Q: The target is a PadR family transcriptional regulator from Actinomycetota.

Target sequence: MNERTAQIRKGVVELAVLGLLVGGERYGSEIVDELGGQPALALTAGTVYPLLARLLKAEMISSTWRESPVGPPRKYYELTPRAATPTRRCIRPG

Starting nanobody, numbered sequentially along the chain: QVQLVESGGGLVQAGGSLRLSCAASGRTSSINYIGWFRQAQGKEREFVATIEFLIDSTYYTNSVKGRFTISRDDATNTVYLQMNSLKPEDTAIYYCAANVNSENGDLLGEKSFNYWGQGTQVTVSS

Backbone model:
Amino acid sequence: MNERTAQIRKGVVELAVLGLLVGGERYGSEIVDELGGQPALALTAGTVYPLLARLLKAEMISSTWRESPVGPPRKYYELTPRAATPTRRCIRPG
Amino acid sequence: QVQLVESGGGLVQAGGSLRLSCAASGRTSSINYIGWFRQAQGKEREFVATIEFLIDSTYYTNSVKGRFTISRDDATNTVYLQMNSLKPEDTAIYYCAANVNSENGDLLGEKSFNYWGQGTQVTVSS
């Protein structure tokens, strides 16, 4: 039960992050805040940032540092064209 | 516990080059990225360049872009800052710094860096 539930939840969380990014780029703490307000997901920075690292390595997302007028440069995440293509179901292996 | 040691600073004429080294030791596997900062006399410390360990991406402040190159040698856990076409305005104490906390990893400000080297002086004479 815990293993199966954890794998299903991992897939749901991944889709939630990708779905959020369909609406545009986000910085990491913004993703944490937006998904952390979803009781069923109960996401924290400790969950979101390792997921972002995995999605970066899988090339489902990319990141860009941007200058900020009011503070230090900030890292933004966005879907890659591969992840943004709606005609294919999701993610290819490897 | 991460320890960072800078070296390679010195005096150089304008138009010259220097290479700074940042040797990391301790729990180096926890490092997400290393950055360089600099502080000129009487000024606030400012970001210069960073290299991310996950995807080897780099980012530079505009005033050094095209003149400075950050690179990494995994075998020695050392990050380098190659500084070419040096100007008097590049005169500063240069610090390397490491981020190990993903939660603070979205920003390139001083608070995003958990460990700091002692600094190495770079002086560019006109």
């Amino acid at each position: 039960m815990n293993e199966r539930t954890a794998q299903i939840r991992k897939g749901v969380v991944e889709l939630a992050v990708l779905g959020l990014l369909v609406g545009g780029e986000r910085y990491g703490s913004e993703i944490v805040d937006e998904l952390g307000g979803q009781p069923a997901l109960a996401l924290t920075a400790g969950t979101v940032y390792p997921l972002l690292a995995r999605l970066l390595k899988a090339e489902m997302i990319s990141s860009t540092w941007r200058e900020s007028p009011v503070g230090p440069p900030r890292k933004y995440y966005e879907l890659t064209p591969r992840a943004a293509t709606p005609t294919r179901r999701c993610i290819r292996p490897g | 516990q991460v320890q960072l040691v800078e070296s390679g600073g010195g005096l150089v004429q304008a138009g010259g080059s220097l290479r700074l080294s940042c040797a990391a030791s301790g729990r180096t596997s926890s490092i997400n990225y290393i950055g360089w900062f600099r502080q000129a006399q009487g000024k606030e410390r400012e970001f210069v360049a960073t290299i991310e360990f996950l995807i080897d991406s780099t980012y530079y402040t505009n005033s050094v872009k095209g003149r400075f190159t950050i690179s990494r040698d995994d075998a020695t856990n050392t990050v380098y800052l190659q500084m070419n076409s040096l100007k008097p305005e590049d005169t500063a104490i240069y610090y390397c710094a490491a981020n190990v906390n993903s939660e603070n990893g979205d920003l390139l400000g001083e608070k995003s860096f958990n460990y700091w080297g002692q600094g190495t002086q770079v002086t560019v004479s006109s």

A: All structures and effects on binding here are computed, not measured.

Q: The first trial makes the binder edits Y33L and G109A. Tyr33 only grazes target Trp65, as Gly109 does target Pro72. Estimate whether they improve, impair, or maintain binding.

A: They likely improve it, and this design becomes the incumbent. Leu33 now rests against Trp65 and Ala109 against Pro72. Closer nonpolar contact probably helps, though neither edit can be credited alone.

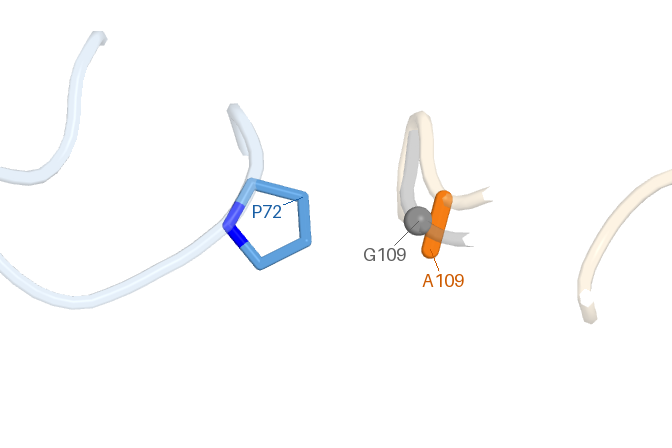
G109A beside target Pro72, with the old side chain gray, the new one orange and the target blue. Here and below, any dashes link polar atoms that lie close in one sampled model; a bond that most other predictions lack is treated as absent in the text.

Q: Next come E103W and D106R. Binder Glu103 lies against target Ala45 and Tyr49, while Asp106 hydrogen-bonds to target Tyr49, Tyr77 and the Gly28 backbone. In which direction do these edits push binding?

A: Sharply downward, by prediction, so the incumbent stays. No reliable complex emerges. Arginine cannot accept hydrogen bonds as aspartate does, and either larger side chain may crowd the site.

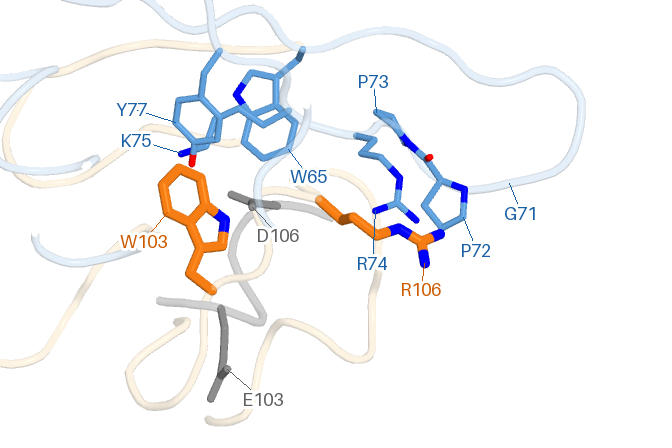
D106R and E103W overlaid on the earlier pose, near target Arg74, Lys75 and Tyr77.

Q: Would S102A, D106F and L107E make the binder better? Ser102 touches target Tyr49, Asp106 makes those hydrogen bonds, and Leu107 contacts target Pro72 and Arg74.

A: Probably not; predicted binding looks about unchanged, and the incumbent remains. Ala102 still touches Tyr49, Phe106 nestles among target Gly28, Ser29, Val32, Leu52 and Tyr77, and Glu107 forms a salt bridge with Arg74. These gains may only offset the aspartate's lost hydrogen bonds.

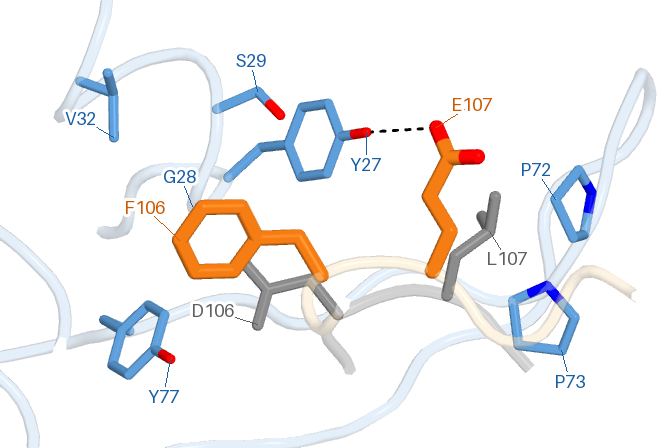
D106F and L107E with target Tyr27, Val32, Pro72 and Tyr77.

Q: Now S102A and D106F come with G105A. Binder Ser102 and Asp106 both contact target Tyr49, and Gly105 skims target Trp65 and Lys75. In the model, does the complex tighten or loosen?

A: The modelled complex tightens, and all three edits carry forward. Ala102 reaches target Ala45, and both alanines meet Tyr49. Phe106 fits among target Tyr27, Gly28, Val32, Tyr49, Leu52 and Tyr77, keeping the backbone hydrogen bond to Lys75. Together they plausibly give this largely aromatic, nonpolar patch a better matching surface.

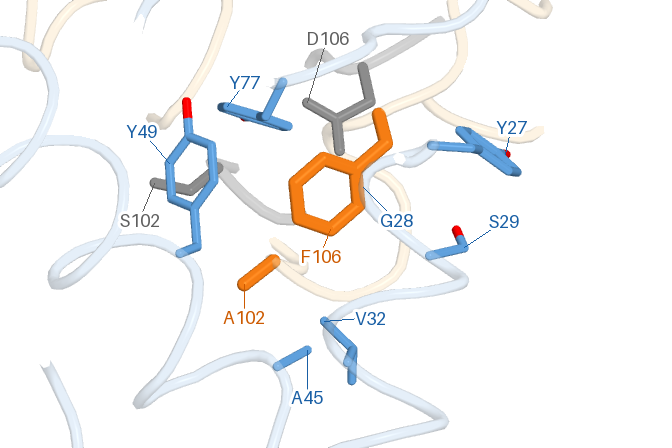
D106F and S102A with target Val32, Ala45, Tyr49 and Tyr77.

Q: Are L33Y, L54M and I55V deleterious? In the incumbent, Leu33 just brushes target Tyr49 and Trp65. Leu54 contacts target Tyr49, Ala53 and Lys57, and Ile55 covers target Ala53, Leu56 and Lys57.

A: Yes, they are predicted to be deleterious and are dropped. Tyr33 remains peripheral. Met54 adds target Pro50, but neither it nor Val55 reaches Lys57, and binder Glu52 loses its hydrogen bond to Tyr49. Poorer coverage of this target helix may be the cause.

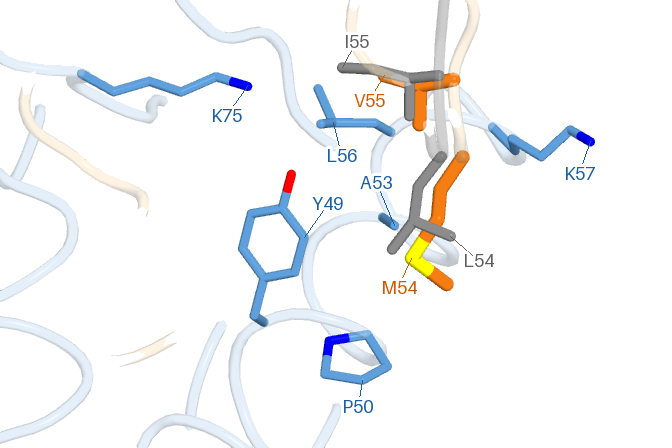
L54M and I55V with target Pro50, Ala53, Leu56 and Lys57.

Q: Estimate the effect of N32P, S57Y and F106H. Binder Asn32 leans on target Tyr49, Ser57 hardly reaches target Lys75, and Phe106 fills the pocket by target Val32 and Leu52.

A: They likely impair binding greatly, so the incumbent stands. The binder's placement is too uncertain to read contacts from. Histidine may be too polar for the pocket, or proline may distort CDR1.

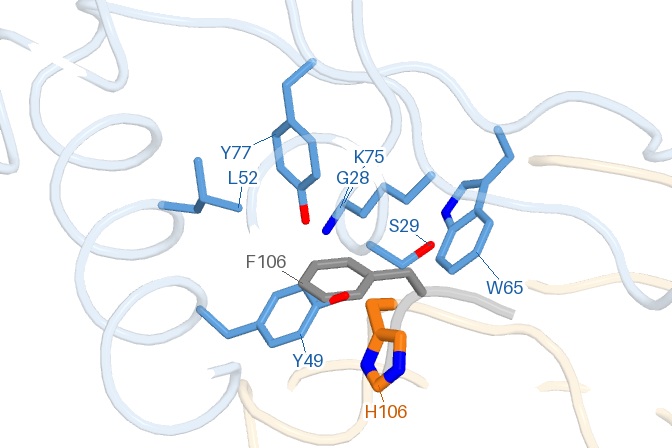
F106H with target Gly28, Tyr49, Leu52 and Tyr77.

Q: Which way do N32L, N99L and L107E push binding? Binder Asn32 touches target Tyr49, Asn99 has no consistent target partner, and Leu107 lies against target Pro72 and Arg74.

A: Upward, in the prediction, and all three join the incumbent. Leu32 keeps the Tyr49 contact, and Leu99 still lacks a partner. Glu107 stays against Pro72 and forms a salt bridge with Arg74. Charge pairing may help, as may a greasier neighbour for Tyr49, but their shares cannot be separated.

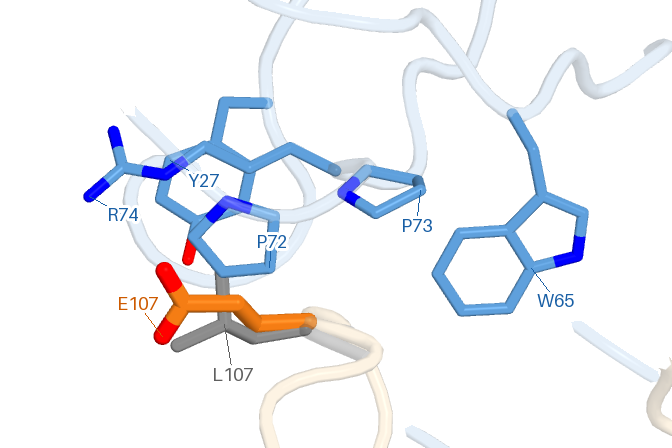
L107E with target Tyr27, Pro72 and Arg74.

Q: Would L32M, E52I and Y59V make the binder better? Leu32 touches target Tyr49. Glu52 hydrogen-bonds to that tyrosine and pairs with target Lys75. Tyr59 rests on target Trp65 and Pro73 and hydrogen-bonds to target Glu67.

A: Probably not; the prediction looks far worse, and the edits are discarded. No dependable binding geometry appears. Isoleucine and valine cannot supply the salt bridge or side-chain hydrogen bonds, a plausible cause.

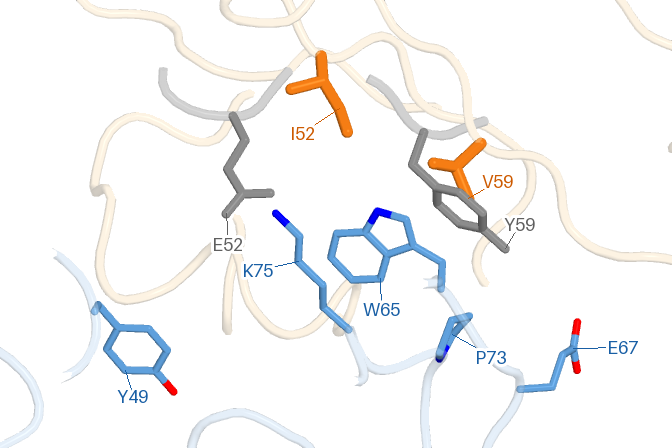
Y59V and E52I with target Tyr49, Trp65, Glu67 and Lys75.

Q: Do E52K, I55P and Y59H tighten or loosen the modelled complex? Binder Glu52 pairs with target Lys75, Ile55 lies along the helix at target Leu56, and Tyr59 meets target Trp65 and Glu67.

A: They loosen it greatly in the model, leaving no trustworthy arrangement, and the incumbent holds. Lysine may repel Lys75, proline may bend CDR2, and histidine may not span tyrosine's contacts.

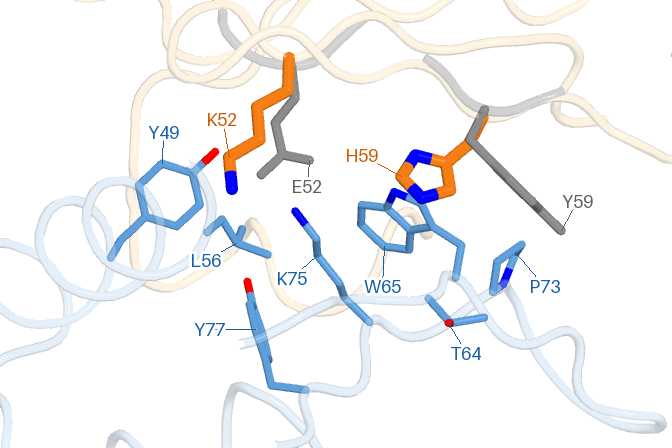
Y59H and E52K overlaid on the earlier pose, near target Tyr49, Trp65 and Lys75.

Q: Are E52V and F106Y deleterious? Binder Glu52 engages target Tyr49 and Lys75, and Phe106 reaches target Val32 and Leu52.

A: Yes, severely so by prediction, and neither is kept. The model cannot place the binder with confidence. Valine forfeits the salt bridge, and tyrosine's hydroxyl may not fit the pocket; either could be responsible.

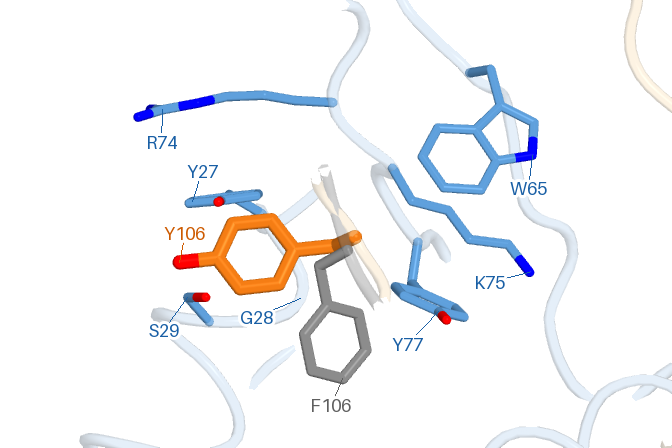
F106Y overlaid on the earlier pose, near target Tyr27, Gly28 and Tyr77.

Q: Estimate the effect of F106D, E107L and A109G, which restore starting residues. Binder Phe106 occupies the pocket, Glu107 pairs with target Arg74, and Ala109 touches target Pro72.

A: They likely impair binding heavily, so the incumbent stays. Asp106 hydrogen-bonds to target Gly28, Ser29 and Tyr49 but misses target Val32 and Leu52. Leu107 touches Arg74 without a salt bridge, and Gly109 scarcely meets Pro72. The regained hydrogen bonds apparently cannot repay these losses.

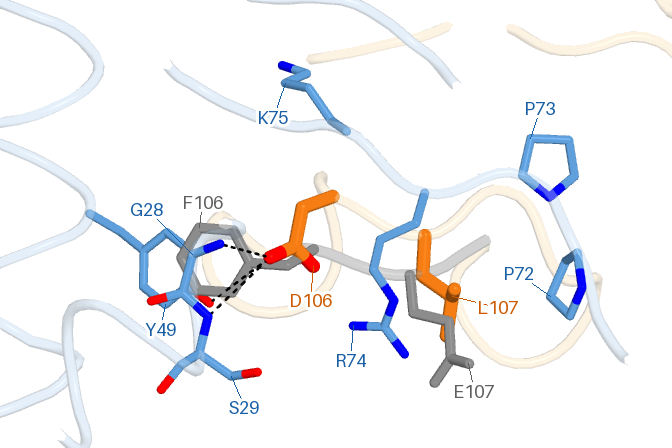
F106D and E107L with target Gly28, Ser29, Tyr49 and Arg74.

Q: In which direction do F106D and E107F push binding? They replace the binder's ring in the pocket and its partner for target Arg74.

A: Steeply downward, as computed, and both are dropped. Asp106 hydrogen-bonds to target Gly28 and Tyr49, while Phe107 lies on target Pro72 and Arg74. Binder Leu32 and Leu54 lose touch with Tyr49. Ala109 is present this time, so the changes at 106 and 107 suffice, probably through lost packing and charge pairing.

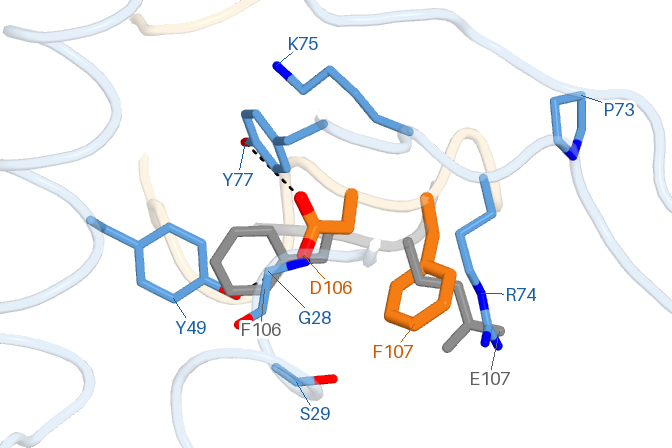
F106D and E107F with target Gly28, Tyr49 and Arg74.

Q: Would F106N with E107F make the binder better? Again, Phe106 starts in the pocket and Glu107 beside target Arg74.

A: Probably not; predicted binding looks far worse, with no settled placement, and the incumbent remains. Asparagine is neutral, which suggests that aspartate's charge is not the whole problem.

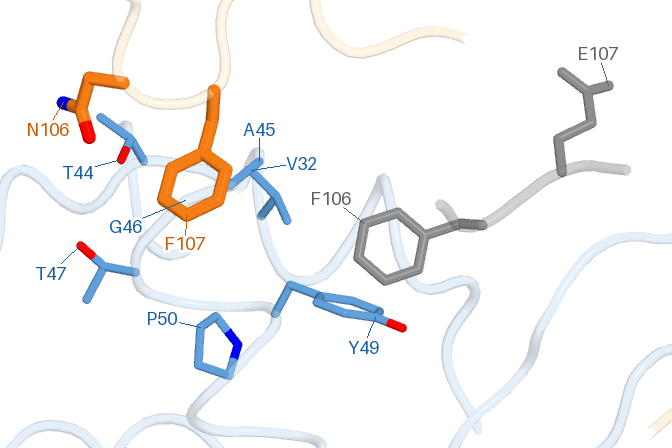
F106N and E107F overlaid on the earlier pose, near target Val32, Ala45 and Tyr49.

Q: Do E52D and Y59S tighten or loosen the modelled complex? Binder Glu52 links target Tyr49 and Lys75, and Tyr59 contacts target Trp65, Glu67 and Pro73.

A: The modelled complex loosens drastically and its geometry becomes uncertain, so neither edit stays. Aspartate keeps the charge but may be too short, while serine gives up the aromatic surface.

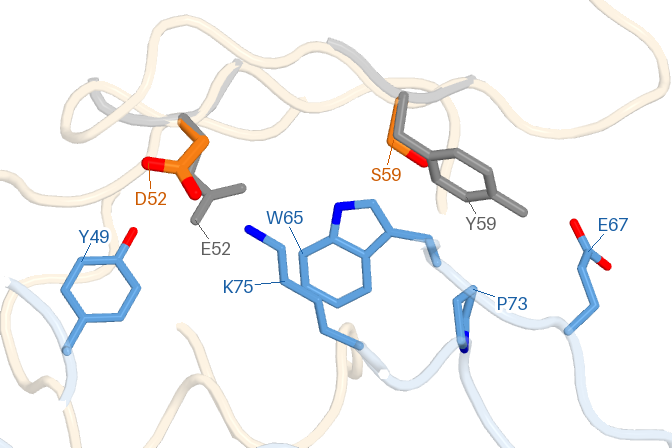
E52D and Y59S with target Tyr49, Trp65, Glu67 and Lys75.

Q: Are L32Y and E107F deleterious? Binder Leu32 rests on target Tyr49, and Glu107 contacts target Pro72 and Arg74.

A: Yes, they are expected to be deleterious, and the incumbent stands. The new rings touch the same partners, but the salt bridge disappears, binder Ala102 leaves Tyr49, and Phe106 leaves target Tyr27. These losses may explain the decline. It is milder than when E107F accompanies a replacement of Phe106, hinting at that residue's importance.

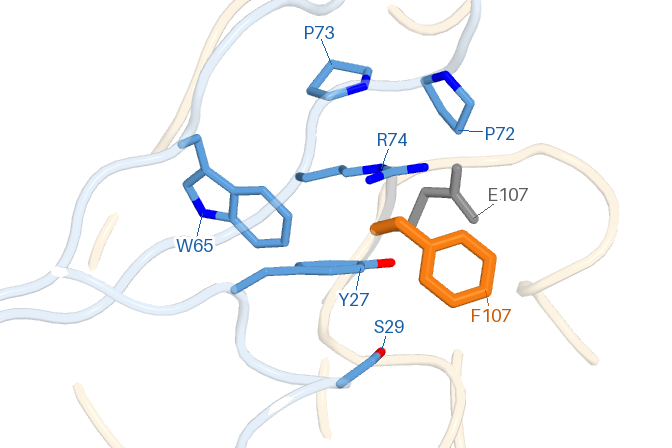
E107F with target Tyr27, Pro72 and Arg74.

Q: Estimate the effect of A105G, F106N and E107F. Binder Ala105 touches target Tyr49, Phe106 fills the adjoining pocket, and Glu107 pairs with target Arg74.

A: They likely impair binding severely and are discarded. No credible complex is predicted. F106N and E107F already fare very poorly together, so glycine's contribution is unclear.

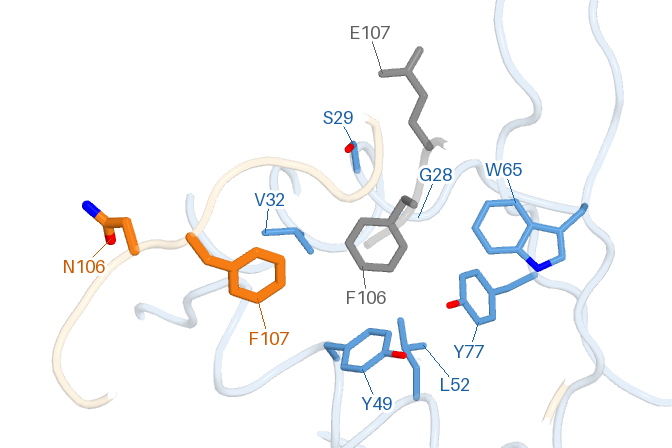
F106N and E107F overlaid on the earlier pose, near target Val32, Tyr49 and Leu52.

Q: Which design is best overall?

A: The incumbent carrying N32L, Y33L, N99L, S102A, G105A, D106F, L107E and G109A. It is predicted to bind far better than the start, with a confidently modelled interface.

Its sequence: QVQLVESGGGLVQAGGSLRLSCAASGRTSSILLIGWFRQAQGKEREFVATIEFLIDSTYYTNSVKGRFTISRDDATNTVYLQMNSLKPEDTAIYYCAALVNAENAFELAEKSFNYWGQGTQVTVSS

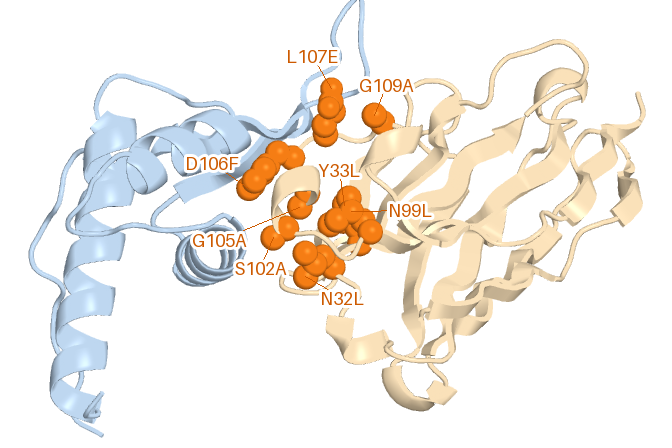
The whole final complex, target pale blue and binder pale orange, with side chains that differ from the start as orange spheres.

Q: What does this target want from a binder?

A: The predictions favor phenylalanine at binder position 106, in the pocket lined by target Val32, Tyr49, Leu52 and Tyr77, together with nonpolar neighbours for Tyr49: binder Leu32, Ala102 and Ala105. They favor glutamates at binder 52 and 107, facing target Lys75 and Arg74, and tyrosine at 59 for target Trp65, Pro73 and Glu67.

Binder Leu54 and Ile55 cover the helix around target Ala53, while Leu33, Leu108 and Ala109 offer nonpolar contact to target Trp65, Pro73 and Pro72. The binder backbone at 106 and 108 hydrogen-bonds to target Lys75 and Pro73.

The predictions disfavor polar or charged replacements for Phe106, phenylalanine at 107, and designs that give up Glu52 or Tyr59. Because every trial combines edits, each single-position preference remains an inference.